# An antibody Fv against an Actinomycetes NUDIX hydrolase

The target was a NUDIX hydrolase from Actinomycetes, possibly a single domain of it: MASQHRETHGAAGVCLTHPGELVLISHEGDHWGLPAARPEGNEQPEETLVREILEEACALVTGYRLLGFSRSLCIEGHERGLVLVQSYWRAEVMVQPYEPRFEVRHRRLIPADPGSTFPLPRILAI

The starting heavy and light variable domains were: VH: EVQLQQSGPDLVKPGASVKISCKTSGYNFTLAYIHWVKQSHGKSLEWIGGIFPLTGEKSYNQKFKDKATMTVDKSSSTGYMELRSLTSEDSAVYYCTRVDPPKDGSTPLMYWGQGTLVTVSS VL: DIQMTQTTSSLSASLGDRVTITCSASQGVSYGLNWYQQKPDGTVKLLIYYISSLQSGVPSRFSGSGSGTDYSLTISNLEPEDIATYYCQQLKSYPYTFGGGTKLEIK

Folding the sequences together gives this model.
């Protein structure tokens, strides 16, 4: 019996600067999120994480630690039936001058204190 | 621990080229920049540039962009820097450095190679 | 480019002294400021990163401080092994420039 679930693996970074700022990105400046990507080629999750943070956030990873995973199912479109297993990482970063070279066009640094309004993924709330 | 082992000293003639190697060990080569630094005799350290092995992305100090070419070989976990059109001004010790990001979120570890002396003599 | 200046090129002190080495930047470098030790044999190691964070394995007699454009490295109890040249470096923006160095000698 053939498997009915296809899985792909991605990585996302909760990126914190030394002073305690959270690094967020946006395509159009209206919806902000974590740097996240699927692997290219045969990347390990850590490689995907470091590449996406460099490319999307113009930031250098200086440390990382796995926080957990989320699992979601694509219910529409050409990827219907695909299960995404997203690893989530705490990443310490040093930001570089912002020079967007890809489809992500915006970067924002916000305080990562307890009063931050940015919602974290469900696995971090657990 | 990561150790950065550089190629040995070179004595070269003006106008020639030299290629310096920086071999890494014990870590995932692709996760950190390799940076190159020049130290002329009696002078301070100068940042030449850095290369990110995973993506091949390079950044050069403008002063060195027409002098140095950085490359990597993932299969041997080795970075290279080639210096071309050598003059006496290129006589220096050249270092490679890396900052390895630890997976457990602990303090980053920085390593410097032992240095490579390049002497350009007429 | 951000210029880093260490106005004292050479400094002599006695064993047990408290020594302070300064570094100034042509513009603010935020937290992107490191200190390095280069021994007479050419060996270089990181002492302090992010202005004041001590690298693993570095003796606690070393400390860093500063903000804005003005930074200091302090050695609180000078030891014979501290004979070296000390460099600051900014990592805020390319090119990652170094100070001119301060050579420390023991009387």
């Amino acid at each position: 019996m053939a498997s009915q679930h296809r899985e792909t693996h991605g990585a996302a970074g909760v990126c914190l600067t030394h002073p305690g700022e959270l690094v967020l990105i946006s395509h159009e400046g209206d919806h902000w999120g974590l740097p996240a990507a699927r692997p290219e080629g045969n990347e390990q999750p850590e490689e995907t994480l470091v590449r996406e943070i460099l490319e999307e956030a113009c930031a250098l990873v200086t440390g990382y630690r796995l926080l957990g995973f989320s699992r979601s199912l694509c219910i529409e479109g050409h990827e219907r039936g695909l299960v995404l297993v997203q690893s989530y990482w705490r990443a310490e970063v040093m930001v570089q001058p912002y020079e967007p070279r890809f489809e992500v066009r915006h970067r924002r640094l916000i305080p990562a204190d307890p009063g931050s309004t940015f919602p974290l993924p469900r696995i971090l709330a657990i | 621990e990561v150790q950065l082992q550089q190629s040995g000293p070179d004595l070269v003639k003006p106008g020639a080229s030299v290629k310096i190697s920086c071999k890494t060990s014990g870590y995932n080569f692709t996760l950190a920049y390799i940076h190159w630094v020049k130290q002329s005799h009696g002078k301070s350290l100068e940042w030449i540039g850095g290369i990110f092995p995973l993506t091949g992305e390079k950044s050069y100090n403008q002063k060195f962009k027409d002098k140095a070419t950085m490359t990597v070989d993932k299969s041997s976990s080795t970075g290279y820097m080639e210096l071309r059109s050598l003059t006496s001004e290129d006589s220096a010790v050249y270092y490679c450095t890396r900052v390895d990001p630890p997976k457990d979120g602990s303090t980053p570890l920085m390593y410097w190679g032992q240095g490579t002396l390049v002497t350009v003599s007429s | 480019d951000i210029q880093m200046t260490q106005t004292t090129s050479s400094l002599s002190a006695s064993l047990g002294d408290r020594v302070t080495i300064t570094c100034s930047a042509s513009q603010g470098v935020s937290y992107g400021l490191n200190w390095y030790q280069q021994k007479p044999d050419g060996t270089v190691k990181l002492l302090i990163y992010y202005i004041s964070s001590l690298q693993s394995g570095v003796p606690s007699r070393f400390s860093g401080s500063g903000s804005g454009t003005d930074y200091s490295l302090t050695i609180s109890n000078l030891e014979p092994e501290d004979i070296a040249t000390y460099y600051c470096q900014q990592l805020k923006s390319y090119p990652y420039t170094f100070g001119g160095g301060t050579k420390l000698e023991i009387k």

The site combined a helical face (Glu46 to Glu55), two strands (Leu60 to Arg65 and Glu92 to Val95) and nearby loops. The heavy chain covered the helix and the first strand, while the light chain lay over His18, Pro19 and the stretch from Met94 to Pro97. All structures and binding outcomes here were computed, and none was measured.

Numbering runs sequentially along each chain. Antibody residues are labelled heavy or light, and unlabelled residues belong to the target. Each round made one change to the template, the best design up to that point.

## Round 1: heavy Lys103→Leu

This change gave a large predicted loss. In the template, heavy Lys103 in CDR-H3 formed a salt bridge with Glu46 and lay against Tyr64. With leucine, the antibody could not be placed reliably on the target. Leucine keeps hydrocarbon surface but gives up length and charge, both of which probably suit a position facing an acidic helix.

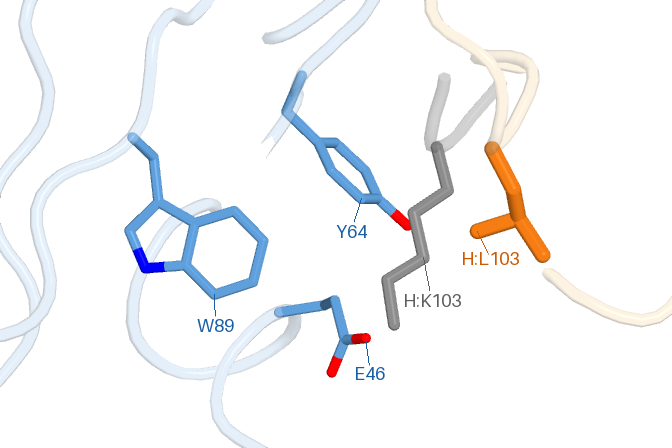
Heavy Lys103→Leu near Glu46, Tyr64 and Trp89, with the old side chain gray, the new one orange and target residues blue. Here and below, any dashes link polar atoms that lie close in one sampled model; some don't hold up in repeat predictions, and the text doesn't count them.

## Round 2: heavy Pro101→Asn

Asparagine at this CDR-H3 position brought a large loss in predicted binding. The proline had rested against Val61, Thr62 and Tyr64, and no dependable pose emerged without it. Its ring offers a compact nonpolar surface and restrains the backbone, and a flexible polar residue may have undermined both roles.

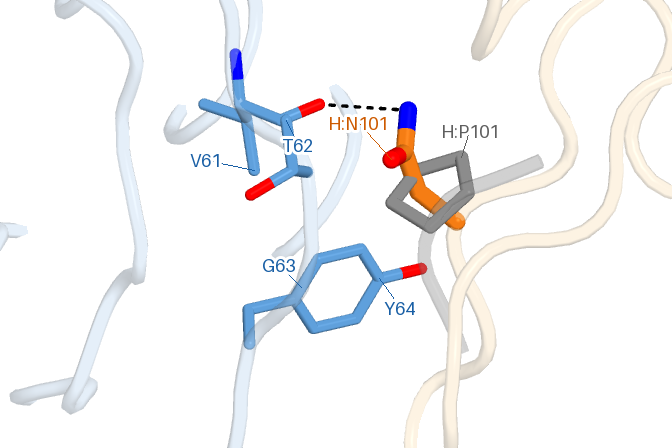
Heavy Pro101→Asn with target residues Val61 to Tyr64.

## Round 3: light Tyr31→Arg

The predicted loss from this CDR-L1 change was large. Light Tyr31 had spread across Thr17, His18, Pro19 and Met94, whereas the arginine variant's binding mode was uncertain. Aromatic rings pack well on proline and histidine, and a flexible, charged chain was probably a poor substitute.

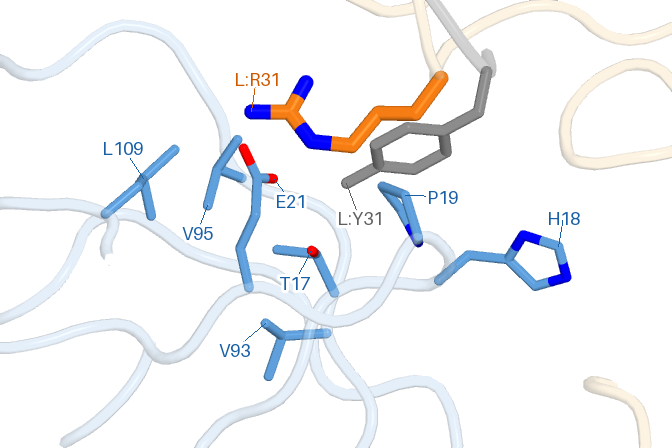
Light Tyr31→Arg with target residues including Thr17, His18, Pro19 and Glu21.

## Round 4: light Tyr31→Trp

Tryptophan in the same place also produced a large predicted loss. The tyrosine's packing around His18 and Pro19 gave way to a complex that could not be modelled with confidence. Aromatic character alone was apparently not enough, and the wider indole or the missing hydroxyl may have spoiled the fit.

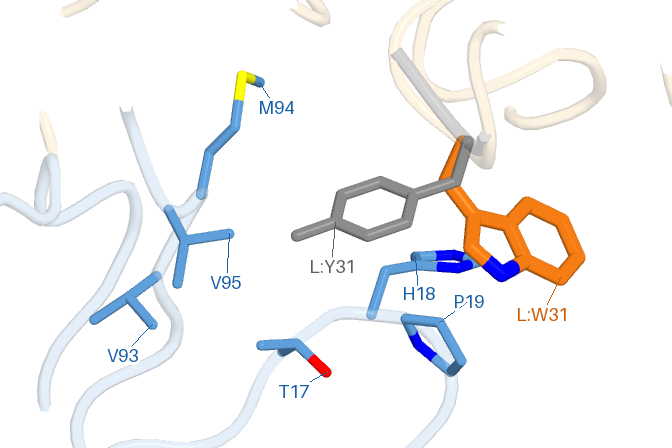
Light Tyr31→Trp between target residues Thr17 to Pro19 and Val93 to Val95.

## Round 5: light Gly32→Tyr

Adding a side chain here gave a predicted gain, and the variant became the template. The CDR-L1 glycine had made no consistent contact. Tyrosine packed against Met94 and hydrogen-bonded to the backbone of Val95, while neighbouring light Tyr31 let go of Met94. The likely benefit was filling vacant space beside the methionine, whose nonpolar side chain is a good packing partner.

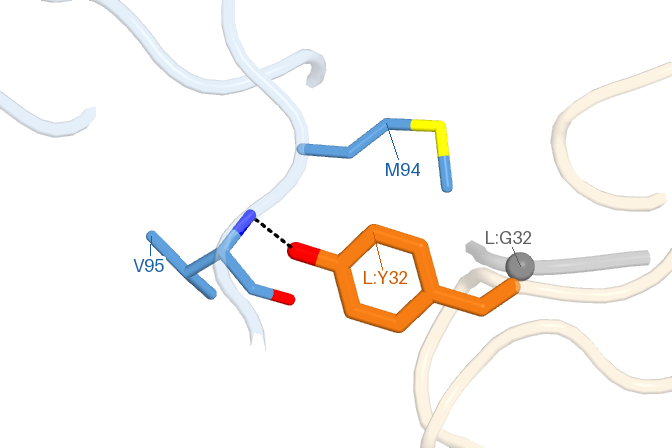
Light Gly32→Tyr beside Met94 and Val95.

## Round 6: light Lys92→Asn

Predicted binding was essentially unchanged by this CDR-L3 substitution, so the template kept its lysine. That residue only grazed Pro97, and asparagine similarly brushed Gln96 and Pro97. At the rim of the interface, the charge seemed to matter little.

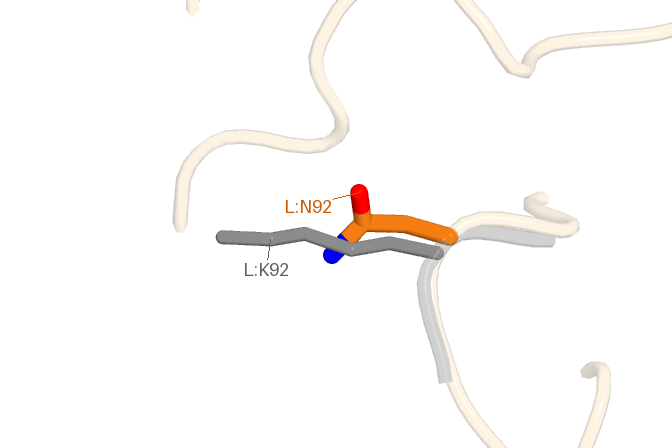
Light Lys92→Asn, with no target residue close enough to be drawn.

## Round 7: light Tyr50→Leu

A large predicted loss followed this change in CDR-L2. Light Tyr50 had lain against His18 and Met94, and the leucine variant found no trustworthy pose. A shorter, branched side chain probably could not span those two residues as the flat ring did.

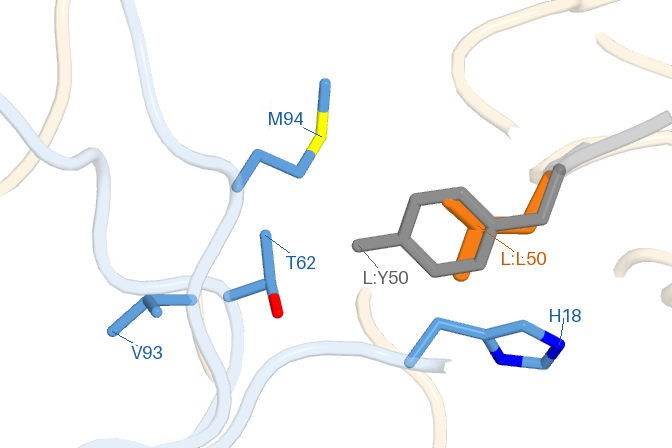
Light Tyr50→Leu with His18, Thr62, Val93 and Met94.

## Round 8: light Tyr31→Ile

Isoleucine came out as a large predicted loss. In this template, light Tyr31 packed only on Pro19, yet replacing it left the docking unresolved. Charged, larger aromatic and aliphatic replacements had now all fared badly, suggesting a need for tyrosine's particular shape and chemistry.

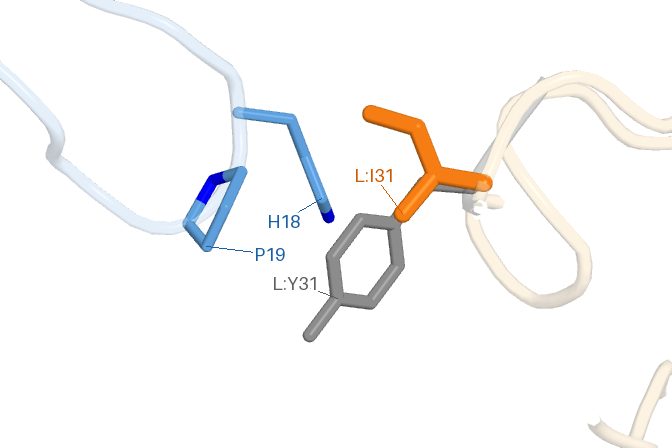
Light Tyr31→Ile, laid onto the earlier design's pose, beside His18 and Pro19.

## Round 9: light Tyr32→Thr

This change yielded a predicted gain and was carried into the template. Threonine kept the packing on Met94 but gave up the hydrogen bond to Val95. Elsewhere, heavy Tyr33 gained packing on Leu54, light Leu91 made a backbone hydrogen bond to Gln96, and light Tyr96 packed against that same glutamine.

Since both side chains improved on glycine, contact with Met94 looked like the useful common feature. The smaller one may have supplied it while letting the surrounding loops settle closer.

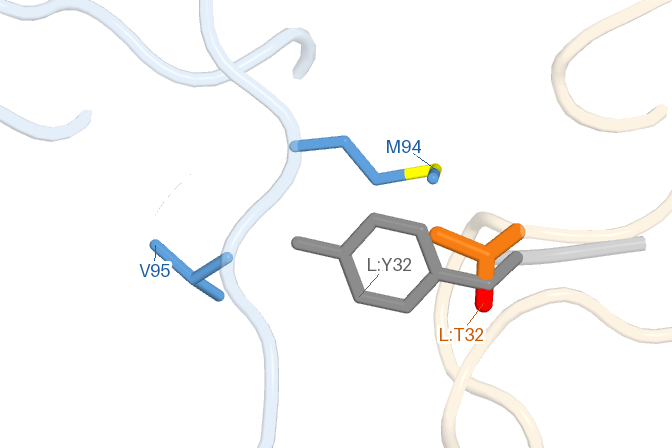
Light Tyr32→Thr beside Met94 and Val95.

## Round 10: heavy Leu31→Tyr

Enlarging this CDR-H1 residue caused a large predicted loss. Heavy Leu31 had nestled among Glu46, Glu47 and Val50 on the helix and Tyr64 on the strand. With tyrosine there was no reliable model of the complex, plausibly because the longer, rigid side chain overfilled a space that leucine already fitted.

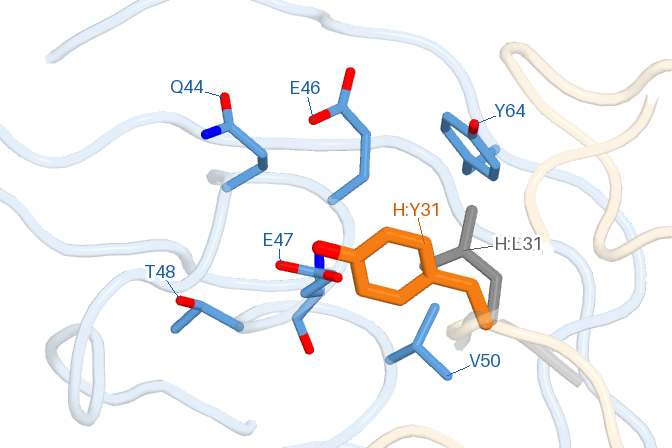
Heavy Leu31→Tyr, laid onto the earlier design's pose, with target residues including Glu46, Glu47, Val50 and Tyr64.

## Round 11: heavy Pro101→Trp

For tryptophan at this position, the prediction was a large loss. Proline's close fit against Val61, Thr62 and Tyr64 was replaced by an uncertain pose. Neither a small polar residue nor a bulky aromatic had served, which points to proline's compact shape or its hold on the loop.

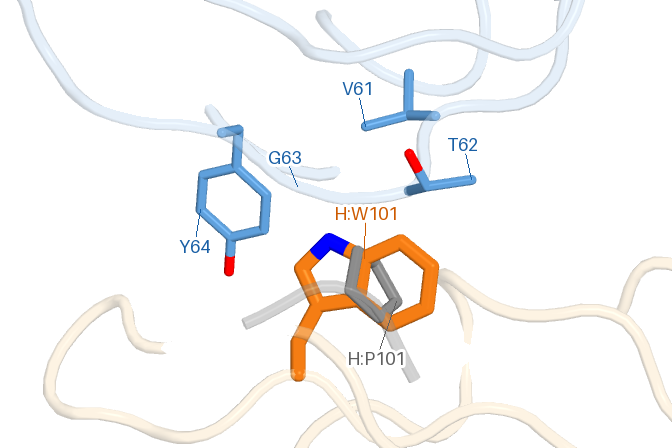
Heavy Pro101→Trp, laid onto the earlier design's pose, with target residues Val61 to Tyr64.

## Round 12: heavy Pro102→Ser

Serine here produced a large predicted gain, making this the new template. The CDR-H3 proline had formed a backbone-to-backbone hydrogen bond with Tyr64. Serine kept that pairing and extended it to the backbone of Thr62. Heavy Asp104 also gained a main-chain hydrogen bond with Tyr64, and heavy Ser106 came to rest on Glu92.

Proline has no amide hydrogen to donate. Restoring one, along with some backbone freedom, probably let the loop pair more fully with the edge of the target strand. The benefit may therefore owe more to the main chain than to serine's hydroxyl.

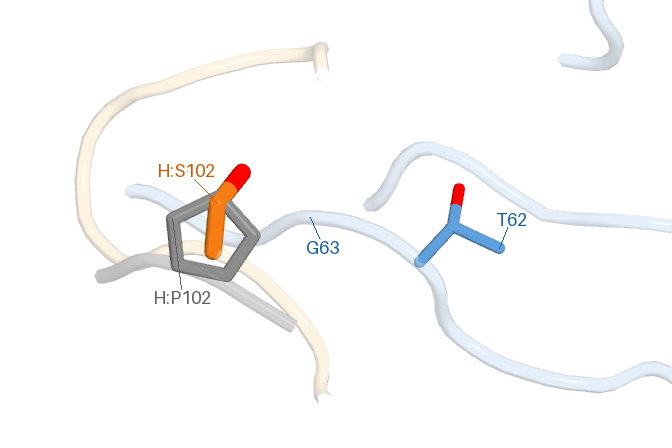
Heavy Pro102→Ser beside Thr62 and Gly63.

## Round 13: heavy Phe52→Leu

This CDR-H2 change was about neutral in the predictions and was not kept. Phenylalanine had packed on the target's Leu54, which leucine scarcely reached. Heavy Leu54 picked up Val50, but heavy Thr30 lost its packing on Glu47, heavy Tyr33 on the target's Leu54, and heavy Ser106 on Glu92. The contacts do not readily explain why this cost so little.

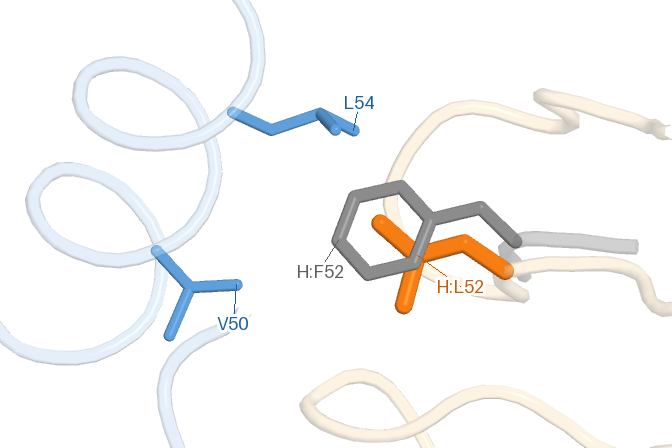
Heavy Phe52→Leu with target residues Val50 and Leu54.

## Round 14: heavy Gly105→Pro

Proline at this CDR-H3 position led to a large predicted loss, and the template stood. The glycine had only skimmed Gly63, Tyr64 and Glu92, and proline made no lasting contact. The damage showed in its neighbours: heavy Asp104 lost its backbone bond to Tyr64, heavy Ser106 left Glu92, and heavy Pro108 left Thr62. Glycine probably allowed a loop conformation that proline could not adopt.

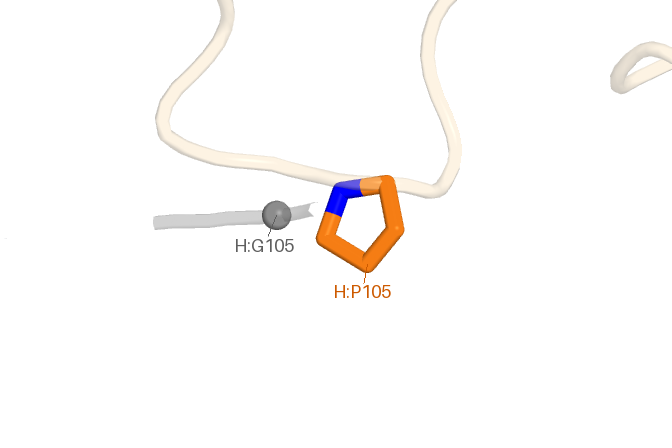
Heavy Gly105→Pro, with no target residue close enough to be drawn.

## The resulting design

The best design was the template from round 12, which differed from the start by light Gly32→Thr and heavy Pro102→Ser. It showed a large predicted gain over the starting antibody, and its interface was modelled with confidence.

Its sequences were: VH: EVQLQQSGPDLVKPGASVKISCKTSGYNFTLAYIHWVKQSHGKSLEWIGGIFPLTGEKSYNQKFKDKATMTVDKSSSTGYMELRSLTSEDSAVYYCTRVDPSKDGSTPLMYWGQGTLVTVSS VL: DIQMTQTTSSLSASLGDRVTITCSASQGVSYTLNWYQQKPDGTVKLLIYYISSLQSGVPSRFSGSGSGTDYSLTISNLEPEDIATYYCQQLKSYPYTFGGGTKLEIK

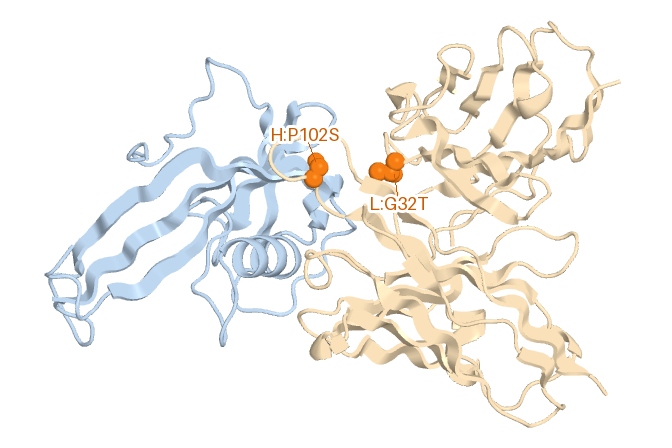
The whole final complex, with the target pale blue, the antibody pale orange and the side chains that differ from the start as orange spheres.

## What this target wants from a binder

The predictions favor a CDR-H3 that pairs its backbone with Thr62 and Tyr64. That went with proline at heavy 101, a residue with a free backbone amide such as serine at heavy 102, and flexible glycine at heavy 105. Lysine was preferred to leucine at heavy 103, although its salt bridge to Glu46 was absent from the final model.

On the helix, the models favor a medium-sized aliphatic residue at heavy 31, while heavy 52 accepted either phenylalanine or leucine. Heavy Tyr33 on Leu54 and Leu60, and the salt bridge from heavy Glu57 to Arg101, also featured in the interface but were never varied.

In the light chain, they favor tyrosines at 31 and 50 around His18 and Pro19, and a small side chain such as threonine at 32 against Met94. Light 92 tolerated either lysine or asparagine.

The predictions argue against extra bulk at heavy 31 or 101, replacing light Tyr31 or Tyr50, and proline at heavy 102 or 105, where the loop appears to need its backbone free to meet the target strand.